The target is a TNase-like domain-containing protein.

Target sequence: MYQYQATVERVVDGDTIYVTVDLGFFLTSMMKLRLRGVDTPEIRGKERPEGLKAKAFVQEKLPLGKKIVINSYKIGKYGRYIADVFFHESSENWQEILKDGINLSQLLLEKGLAEPYPVD

Starting nanobody (VHH) sequence: ELQLVESGGGLVQAGGSLTVSCAASGFTYSNYVDHWSRQAPGKERELVATIGVDGSTKYADTVKGRFTISRDNAKNTLYLQMNSLKPEDTAMYYCARVLLGRSLVFYWGQGTQVTVSG

Folding the sequences together gives this model.
Amino acid sequence: MYQYQATVERVVDGDTIYVTVDLGFFLTSMMKLRLRGVDTPEIRGKERPEGLKAKAFVQEKLPLGKKIVINSYKIGKYGRYIADVFFHESSENWQEILKDGINLSQLLLEKGLAEPYPVD
Amino acid sequence: ELQLVESGGGLVQAGGSLTVSCAASGFTYSNYVDHWSRQAPGKERELVATIGVDGSTKYADTVKGRFTISRDNAKNTLYLQMNSLKPEDTAMYYCARVLLGRSLVFYWGQGTQVTVSG
């Protein structure tokens, strides 16, 4: 299991974000993450109203520059990365996020903003 | 142990109806989402219907108006009522439960075959 601190750079839609990942050893990498286990409505076409609702919810929880923790299943290679995203409502402290952070995929499913998407 | 077991599949004529069931056992965690998916030979598994934590339902466009997902919490059983069946509905039908926690945990049944002839 690979856990990293990351900083939110941009929310693309409800299940896709850009982050800068702290890899340790004075290394960082900008990564495009896909949220594990969920599929949010498209932000184009007939799904647009629900897609924008999911995107806005994620933007509210993950403002630009917010520090988060990610669990990655493919980190360190170029390409698509599937990850769990953990955040805390009021803390950017690494230990607090690790202990008590909210899984964004869990929250999206609880709020009905995403549908389950098979893992592995 | 945690199990999902589908039943009720079979051969049915086009235009007919069938209900498949999914018995869930060993689950004590109450925060979950259930769904039915299906896989026809040579095709990718596709989501058919979901039932959320609050009981709200969503359906794939290809089954909307014909299929109904429901859940009986007293019997710990998930159902899919399939009406106006078409040959294109022929597939292995899987139930699934996603436990909502700090790690999402997916449980799948082994599937029940539905074959629509005619």
């Amino acid at each position: 299991m690979y856990q990293y601190q990351a900083t939110v750079e941009r929310v693309v839609d409800g299940d896709t974000i850009y982050v800068t990942v702290d890899l340790g050893f004075f290394l960082t990498s900008m990564m495009k993450l896909r949220l594990r286990g969920v599929d949010t409505p498209e932000i184009r076409g007939k799904e647009r109203p629900e897609g924008l609702k999911a995107k806005a919810f994620v933007q509210e929880k993950l403002p630009l520059g917010k520090k988060i923790v990610i669990n990655s299943y493919k980190i360190g290679k170029y390409g698509r990365y599937i990850a769990d995203v953990f955040f805390h409502e009021s803390s950017e402290n690494w230990q607090e996020i690790l202990k008590d952070g909210i899984n964004l995929s869990q929250l999206l499913l609880e709020k009905g903003l995403a549908e389950p998407y098979p893992v592995d | 142990e945690l199990q999902l077991v589908e039943s009720g599949g079979g051969l049915v004529q086009a235009g007919g109806s069938l209900t498949v069931s999914c018995a869930a056992s060993g689950f004590t965690y109450s925060n979950y989402v259930d769904h039915w998916s299906r896989q026809a030979p040579g095709k990718e598994r596709e989501l058919v219907a979901t039932i959320g934590v609050d009981g709200s339902t969503k359906y794939a466009d290809t089954v909307k108006g014909r299929f109904t997902i429901s859940r009986d919490n007293a019997k710990n059983t998930l159902y899919l009522q399939m009406n106006s069946l078409k040959p294109e509905d022929t597939a292995m039908y899987y139930c699934a439960r996603v436990l909502l926690g700090r790690s999402l945990v997916f449980y799948w049944g082994q599937g029940t075959q539905v074959t629509v002839s005619g």

Every structure and outcome described here is a computed prediction, plausible but not checked by experiment.

The first round alters the binder by S103I in CDR3 (numbering runs sequentially along each chain, with no antibody scheme), and its predicted grip on the target tightens. The serine only grazes target N103, while isoleucine comes within reach of R36, N71, Y73, D84 and F86 as well. These contacts are all light, but the larger, nonpolar side chain probably covers surface that serine leaves open. This variant becomes the working design.

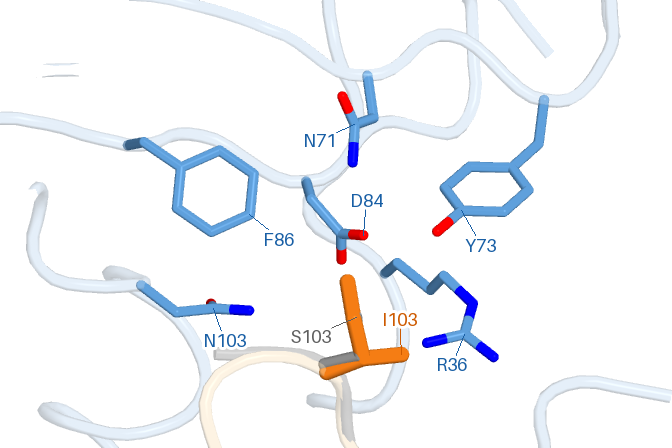
S103I, with the old side chain in gray, the new one in orange, and target R36, N71, Y73, D84, F86 and N103 in blue. In every panel, a dashed line is a polar contact in that particular model; only those that persist from model to model count as bonds in the text.

Judged against the working design, the V98Y variant's modelled hold on the target is far looser. This CDR3 valine lightly touches target L109 and P116, and with tyrosine the binder finds no reliable pose. There may simply be too little room for a ring.

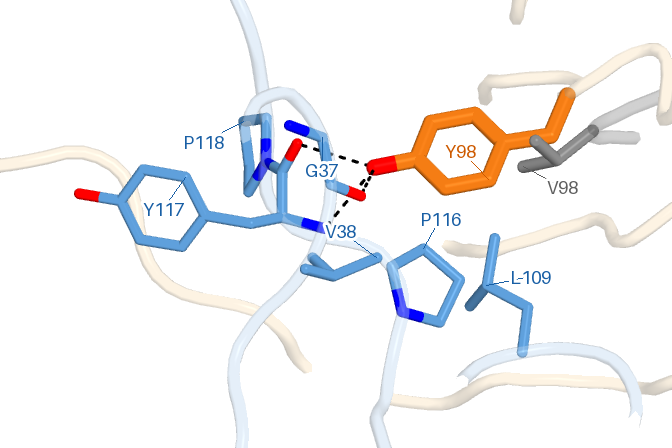
V98Y beside target G37, L109, P116 and Y117.

R102I, also in CDR3, is a large predicted loss for binding. The arginine lies against target F86 and hydrogen-bonds to the backbone of I97 and L98, while its own backbone bonds to target N103. The variant cannot be placed with confidence, perhaps because isoleucine has neither the reach nor the side-chain donors of arginine.

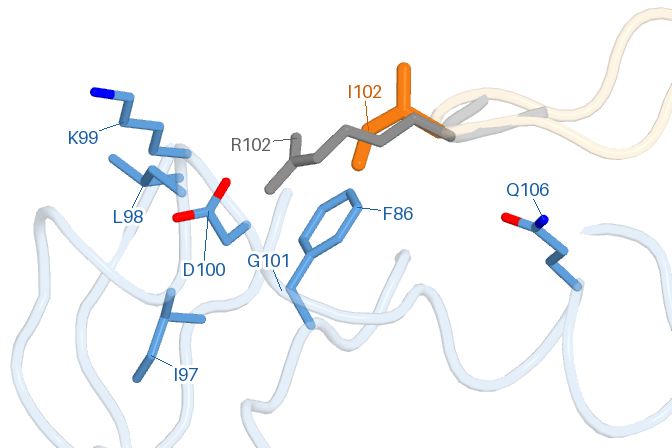
R102I with target F86, I97, L98 and G101.

Computed affinity following L104Q turns out much lower. This CDR3 leucine nestles against target G37 and the helix residues S105, Q106 and L109, with a backbone hydrogen bond to R36. Glutamine yields no trustworthy complex, and a likely reason is the cost of burying an amide where leucine fits.

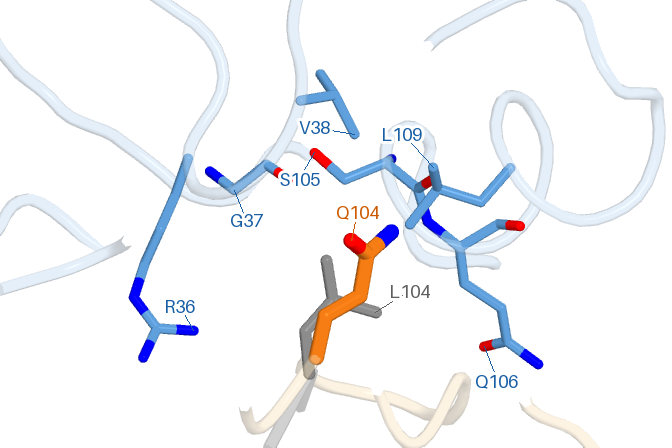
L104Q, laid onto the earlier design's pose, with target R36, G37, S105, Q106 and L109.

The binder is next altered by R102P, and its expected grip loosens. The backbone hydrogen bond to target N103 survives, but the packing on F86 and the bonds to I97 and L98 leave with the arginine side chain. Elsewhere, binder D61 loses its salt bridge to target K46, and binder L100 loses a backbone bond to target Q106 that appeared with S103I.

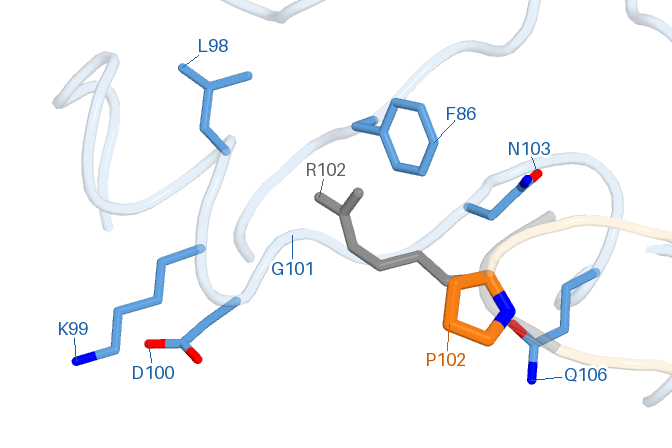
R102P near target F86, L98 and N103.

Against the working design, the L100E variant is predicted to hold far more loosely. The CDR3 leucine rests on L109 and E110 of the target helix, and its backbone bonds to target Q106. No dependable pose emerges with glutamate, which presumably spoils the nonpolar packing and brings a negative charge up against target E110.

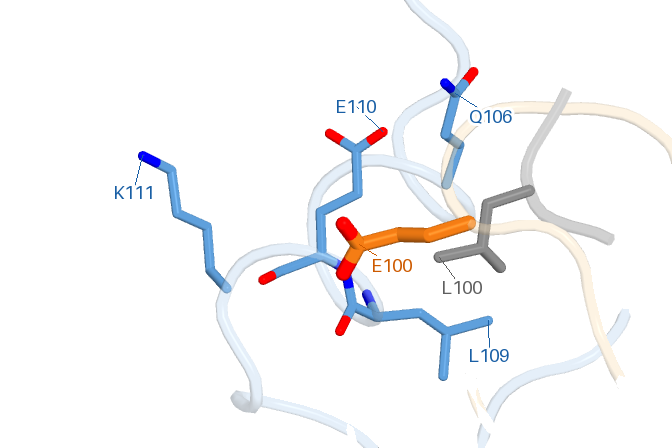
L100E, superimposed on the earlier design's pose, with target Q106, L109 and E110.

L104Y is a heavy loss for modelled binding. Leucine fits against target G37, S105, Q106 and L109, whereas the tyrosine variant has no well-defined placement. Tyrosine offers plenty of nonpolar surface, so its size and flat shape are the likelier trouble.

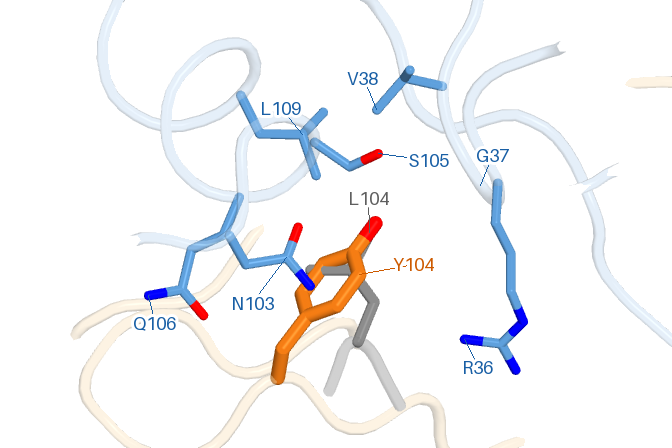
L104Y among target G37, S105, Q106 and L109.

Predicted affinity following F106Q in CDR3 is essentially unchanged. Phenylalanine packs against target G37, Y117, P118 and V119. Glutamine only skims Y117 through V119, and binder K58 also comes off target E115. Losing this packing at so little cost suggests that the ring is dispensable, though the working design keeps it in this round.

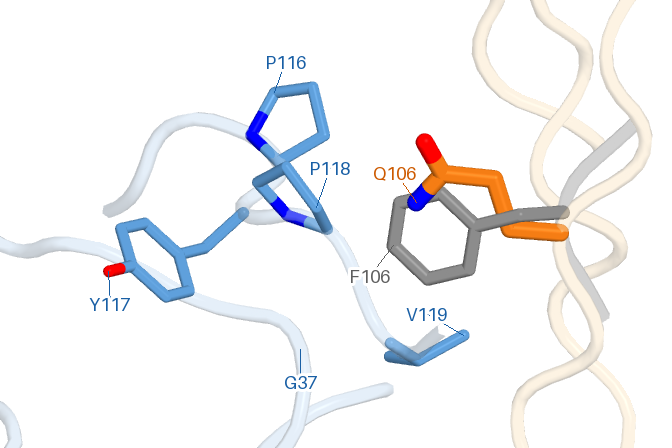
F106Q alongside target G37, Y117, P118 and V119.

Altering CDR3 by G101L tightens the binder's computed grip. Glycine and leucine alike just brush target Q106, so the contacts do not explain the result. One possibility is that replacing glycine makes the loop less flexible. The mutation joins S103I in the working design.

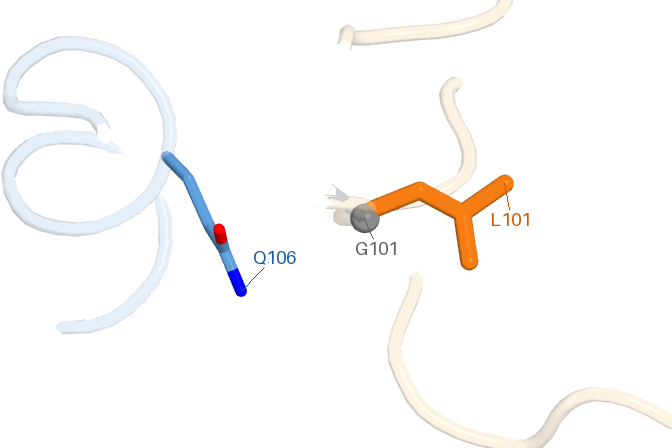
G101L next to target Q106.

Compared with this new working design, the R102D variant has a much looser predicted hold. Here the arginine lies on target F86 and bonds to the backbone of target L98 and G101, while aspartate leaves the binding mode unresolved. A short, negative side chain is probably a poor partner for backbone carbonyls, which need hydrogen-bond donors.

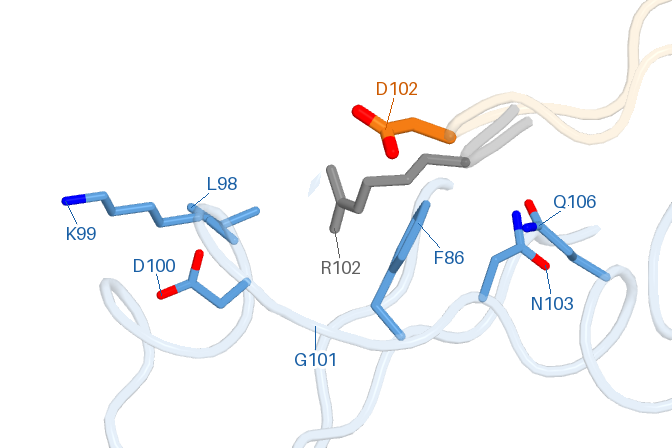
R102D with target F86, L98, G101 and N103.

F106L is a large loss for predicted binding. The phenylalanine now spans target G37 and P116 through V119, of which leucine keeps only P118 and V119. Binder V98 also loses its packing on target P116, although binder K58 gains a salt bridge to target E115. Lost packing alone is an incomplete explanation, since glutamine gives up packing too and is tolerated in the earlier background.

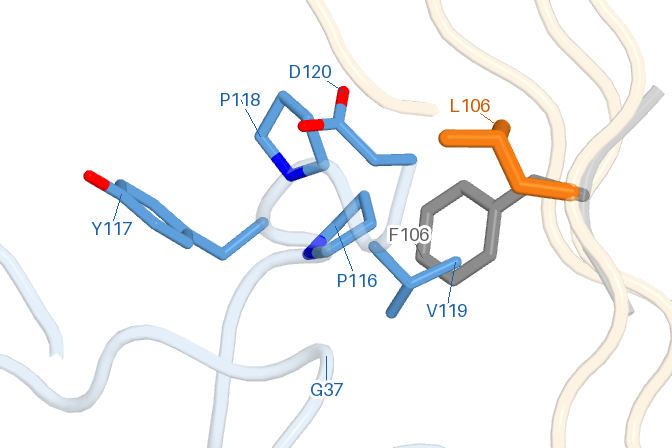
F106L beside target G37 and P116 through D120.

Modelled affinity following F106E turns out higher. Like leucine, glutamate packs only against target P118 and V119, and binder V98 again loses its packing on target P116. However, glutamate adds a hydrogen bond to the backbone of target V119, which neither leucine nor glutamine makes. That bond may outweigh both the lost packing and the like charge of nearby target D120. F106E is carried forward.

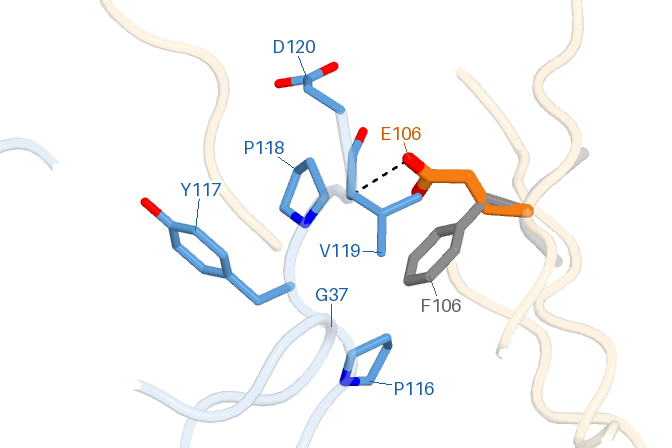
F106E beside target G37 and P116 through D120.

The binder, now carrying G101L and F106E, is again altered by R102P, and its predicted grip loosens sharply. The arginine it replaces contacts target F86 and bonds to the backbone of target I97, L98 and G101. Proline cannot supply those bonds, and this time no credible complex forms. The contacts do not show why the penalty is greater in this background.

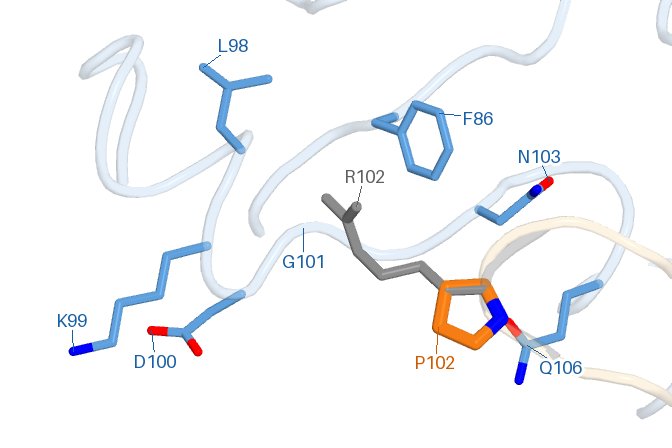
R102P with target F86, L98, G101 and N103.

Set against the working design, the R102Q variant's computed hold is far looser. Glutamine preserves both the packing on target F86 and the backbone bond to N103, but loses the bonds to the backbone of target I97, L98 and G101. This is the clearest hint that arginine's value lies in its guanidinium tip reaching that stretch of backbone.

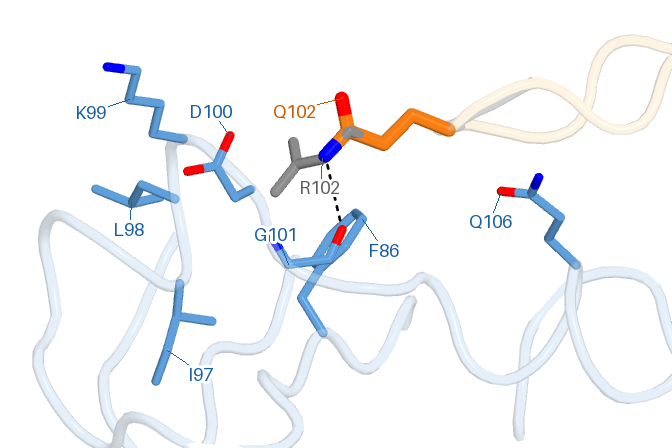
R102Q near target F86, I97, L98 and G101.

L104G is expected to be a major loss for binding. Glycine removes the side chain that sits against target G37, S105, Q106 and L109, and the pose becomes uncertain. It could in principle still make the backbone bond to target R36, so the leucine's packing appears to be needed.

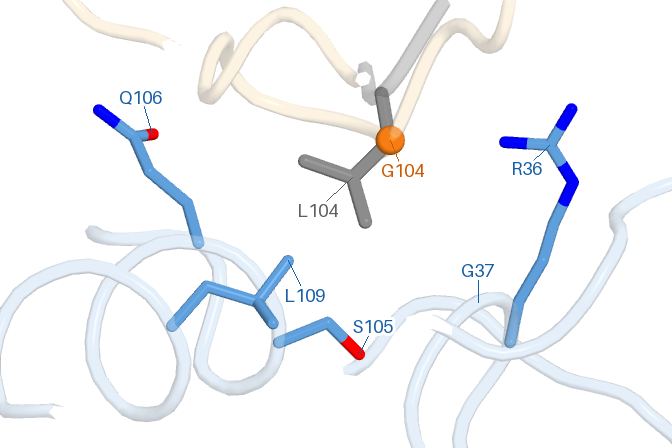
L104G, overlaid on the earlier design's pose, with target R36, G37, S105, Q106 and L109.

Predicted affinity after L104H comes out much lower. Histidine gives no convincing arrangement to replace leucine's fit between target G37 and the helix. Its rigid, polar ring plausibly combines the drawbacks of tyrosine and glutamine.

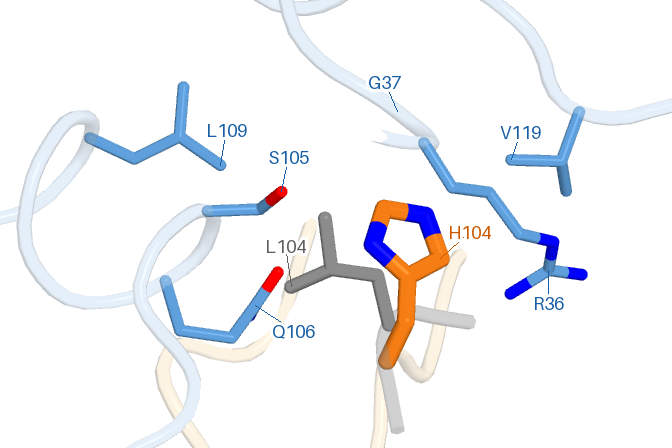
L104H among target R36, G37, S105, Q106 and L109.

When the binder is altered by L104R, its modelled grip slackens greatly. Again there is no settled pose to inspect. Arginine is long and charged, and probably ill suited to the spot that leucine fills against target G37 and L109, so the working design retains L104.

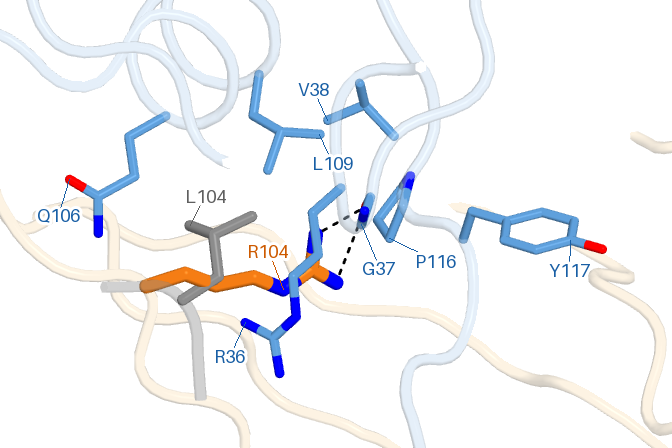
L104R with target R36, G37, Q106 and L109.

Judged against the working design, the G52Y variant's predicted hold is firmer. This CDR2 glycine has no lasting contact with the target, whereas tyrosine lies against target G112 and hydrogen-bonds to the backbone of A114. Its neighbours adjust: binder L47 gains packing on target P116, while binder T50 loses a hydrogen bond to target E115 and binder K58 stops packing there. The new contacts apparently more than repay those losses, and the mutation is kept.

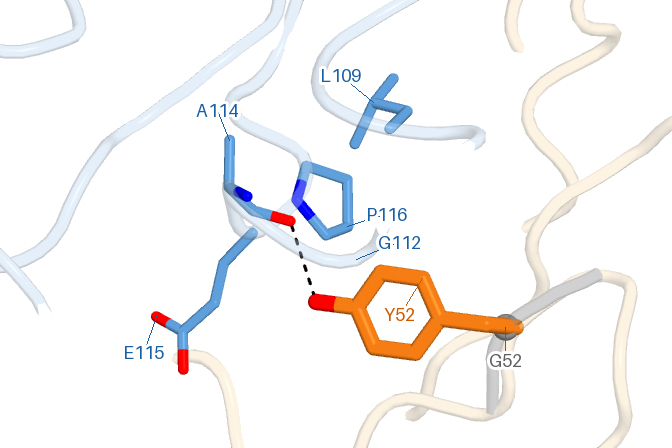
G52Y near target G112, A114, E115 and P116.

The best design of the series combines G52Y, G101L, S103I and F106E. It is predicted to bind far better than the starting nanobody, with a confidently modelled interface.

Final sequence: ELQLVESGGGLVQAGGSLTVSCAASGFTYSNYVDHWSRQAPGKERELVATIYVDGSTKYADTVKGRFTISRDNAKNTLYLQMNSLKPEDTAMYYCARVLLLRILVEYWGQGTQVTVSG

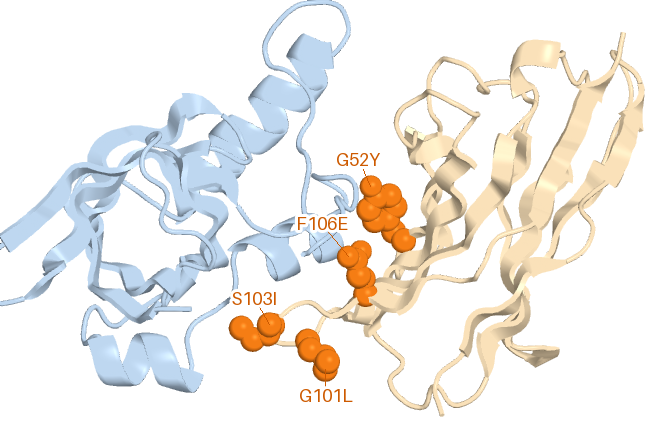
The whole final complex, with the target in pale blue, the binder in pale orange and the side chains that differ from the start as orange spheres.

Against this target, the predictions favor an interface carried by binder L100, R102 and L104. Position 102 wants arginine, which can lie on target F86 while donating hydrogen bonds to the backbone of target I97, L98 and G101. Position 104 wants the medium-sized aliphatic shape of leucine between target G37 and the helix, and leucine at 100 covers target L109 and E110. Around this core, binder V33, H35, L47 and T50 gather on target P116, binder W108 meets target P118, and binder N31 and K58 bond to target E110 and the G112 backbone respectively, though none of these positions is varied.

The predictions also favor side chains that bond to the target's loop backbone, namely tyrosine at binder position 52 and glutamate at 106. They prefer isoleucine at 103, which rests against target F86 in the final complex, and leucine at 101, for reasons the contacts leave open. The changes to avoid in the binder are tyrosine at 98, glutamate at 100, leucine at 106, shorter replacements for R102, and glycine or an aromatic, polar or charged side chain in place of L104.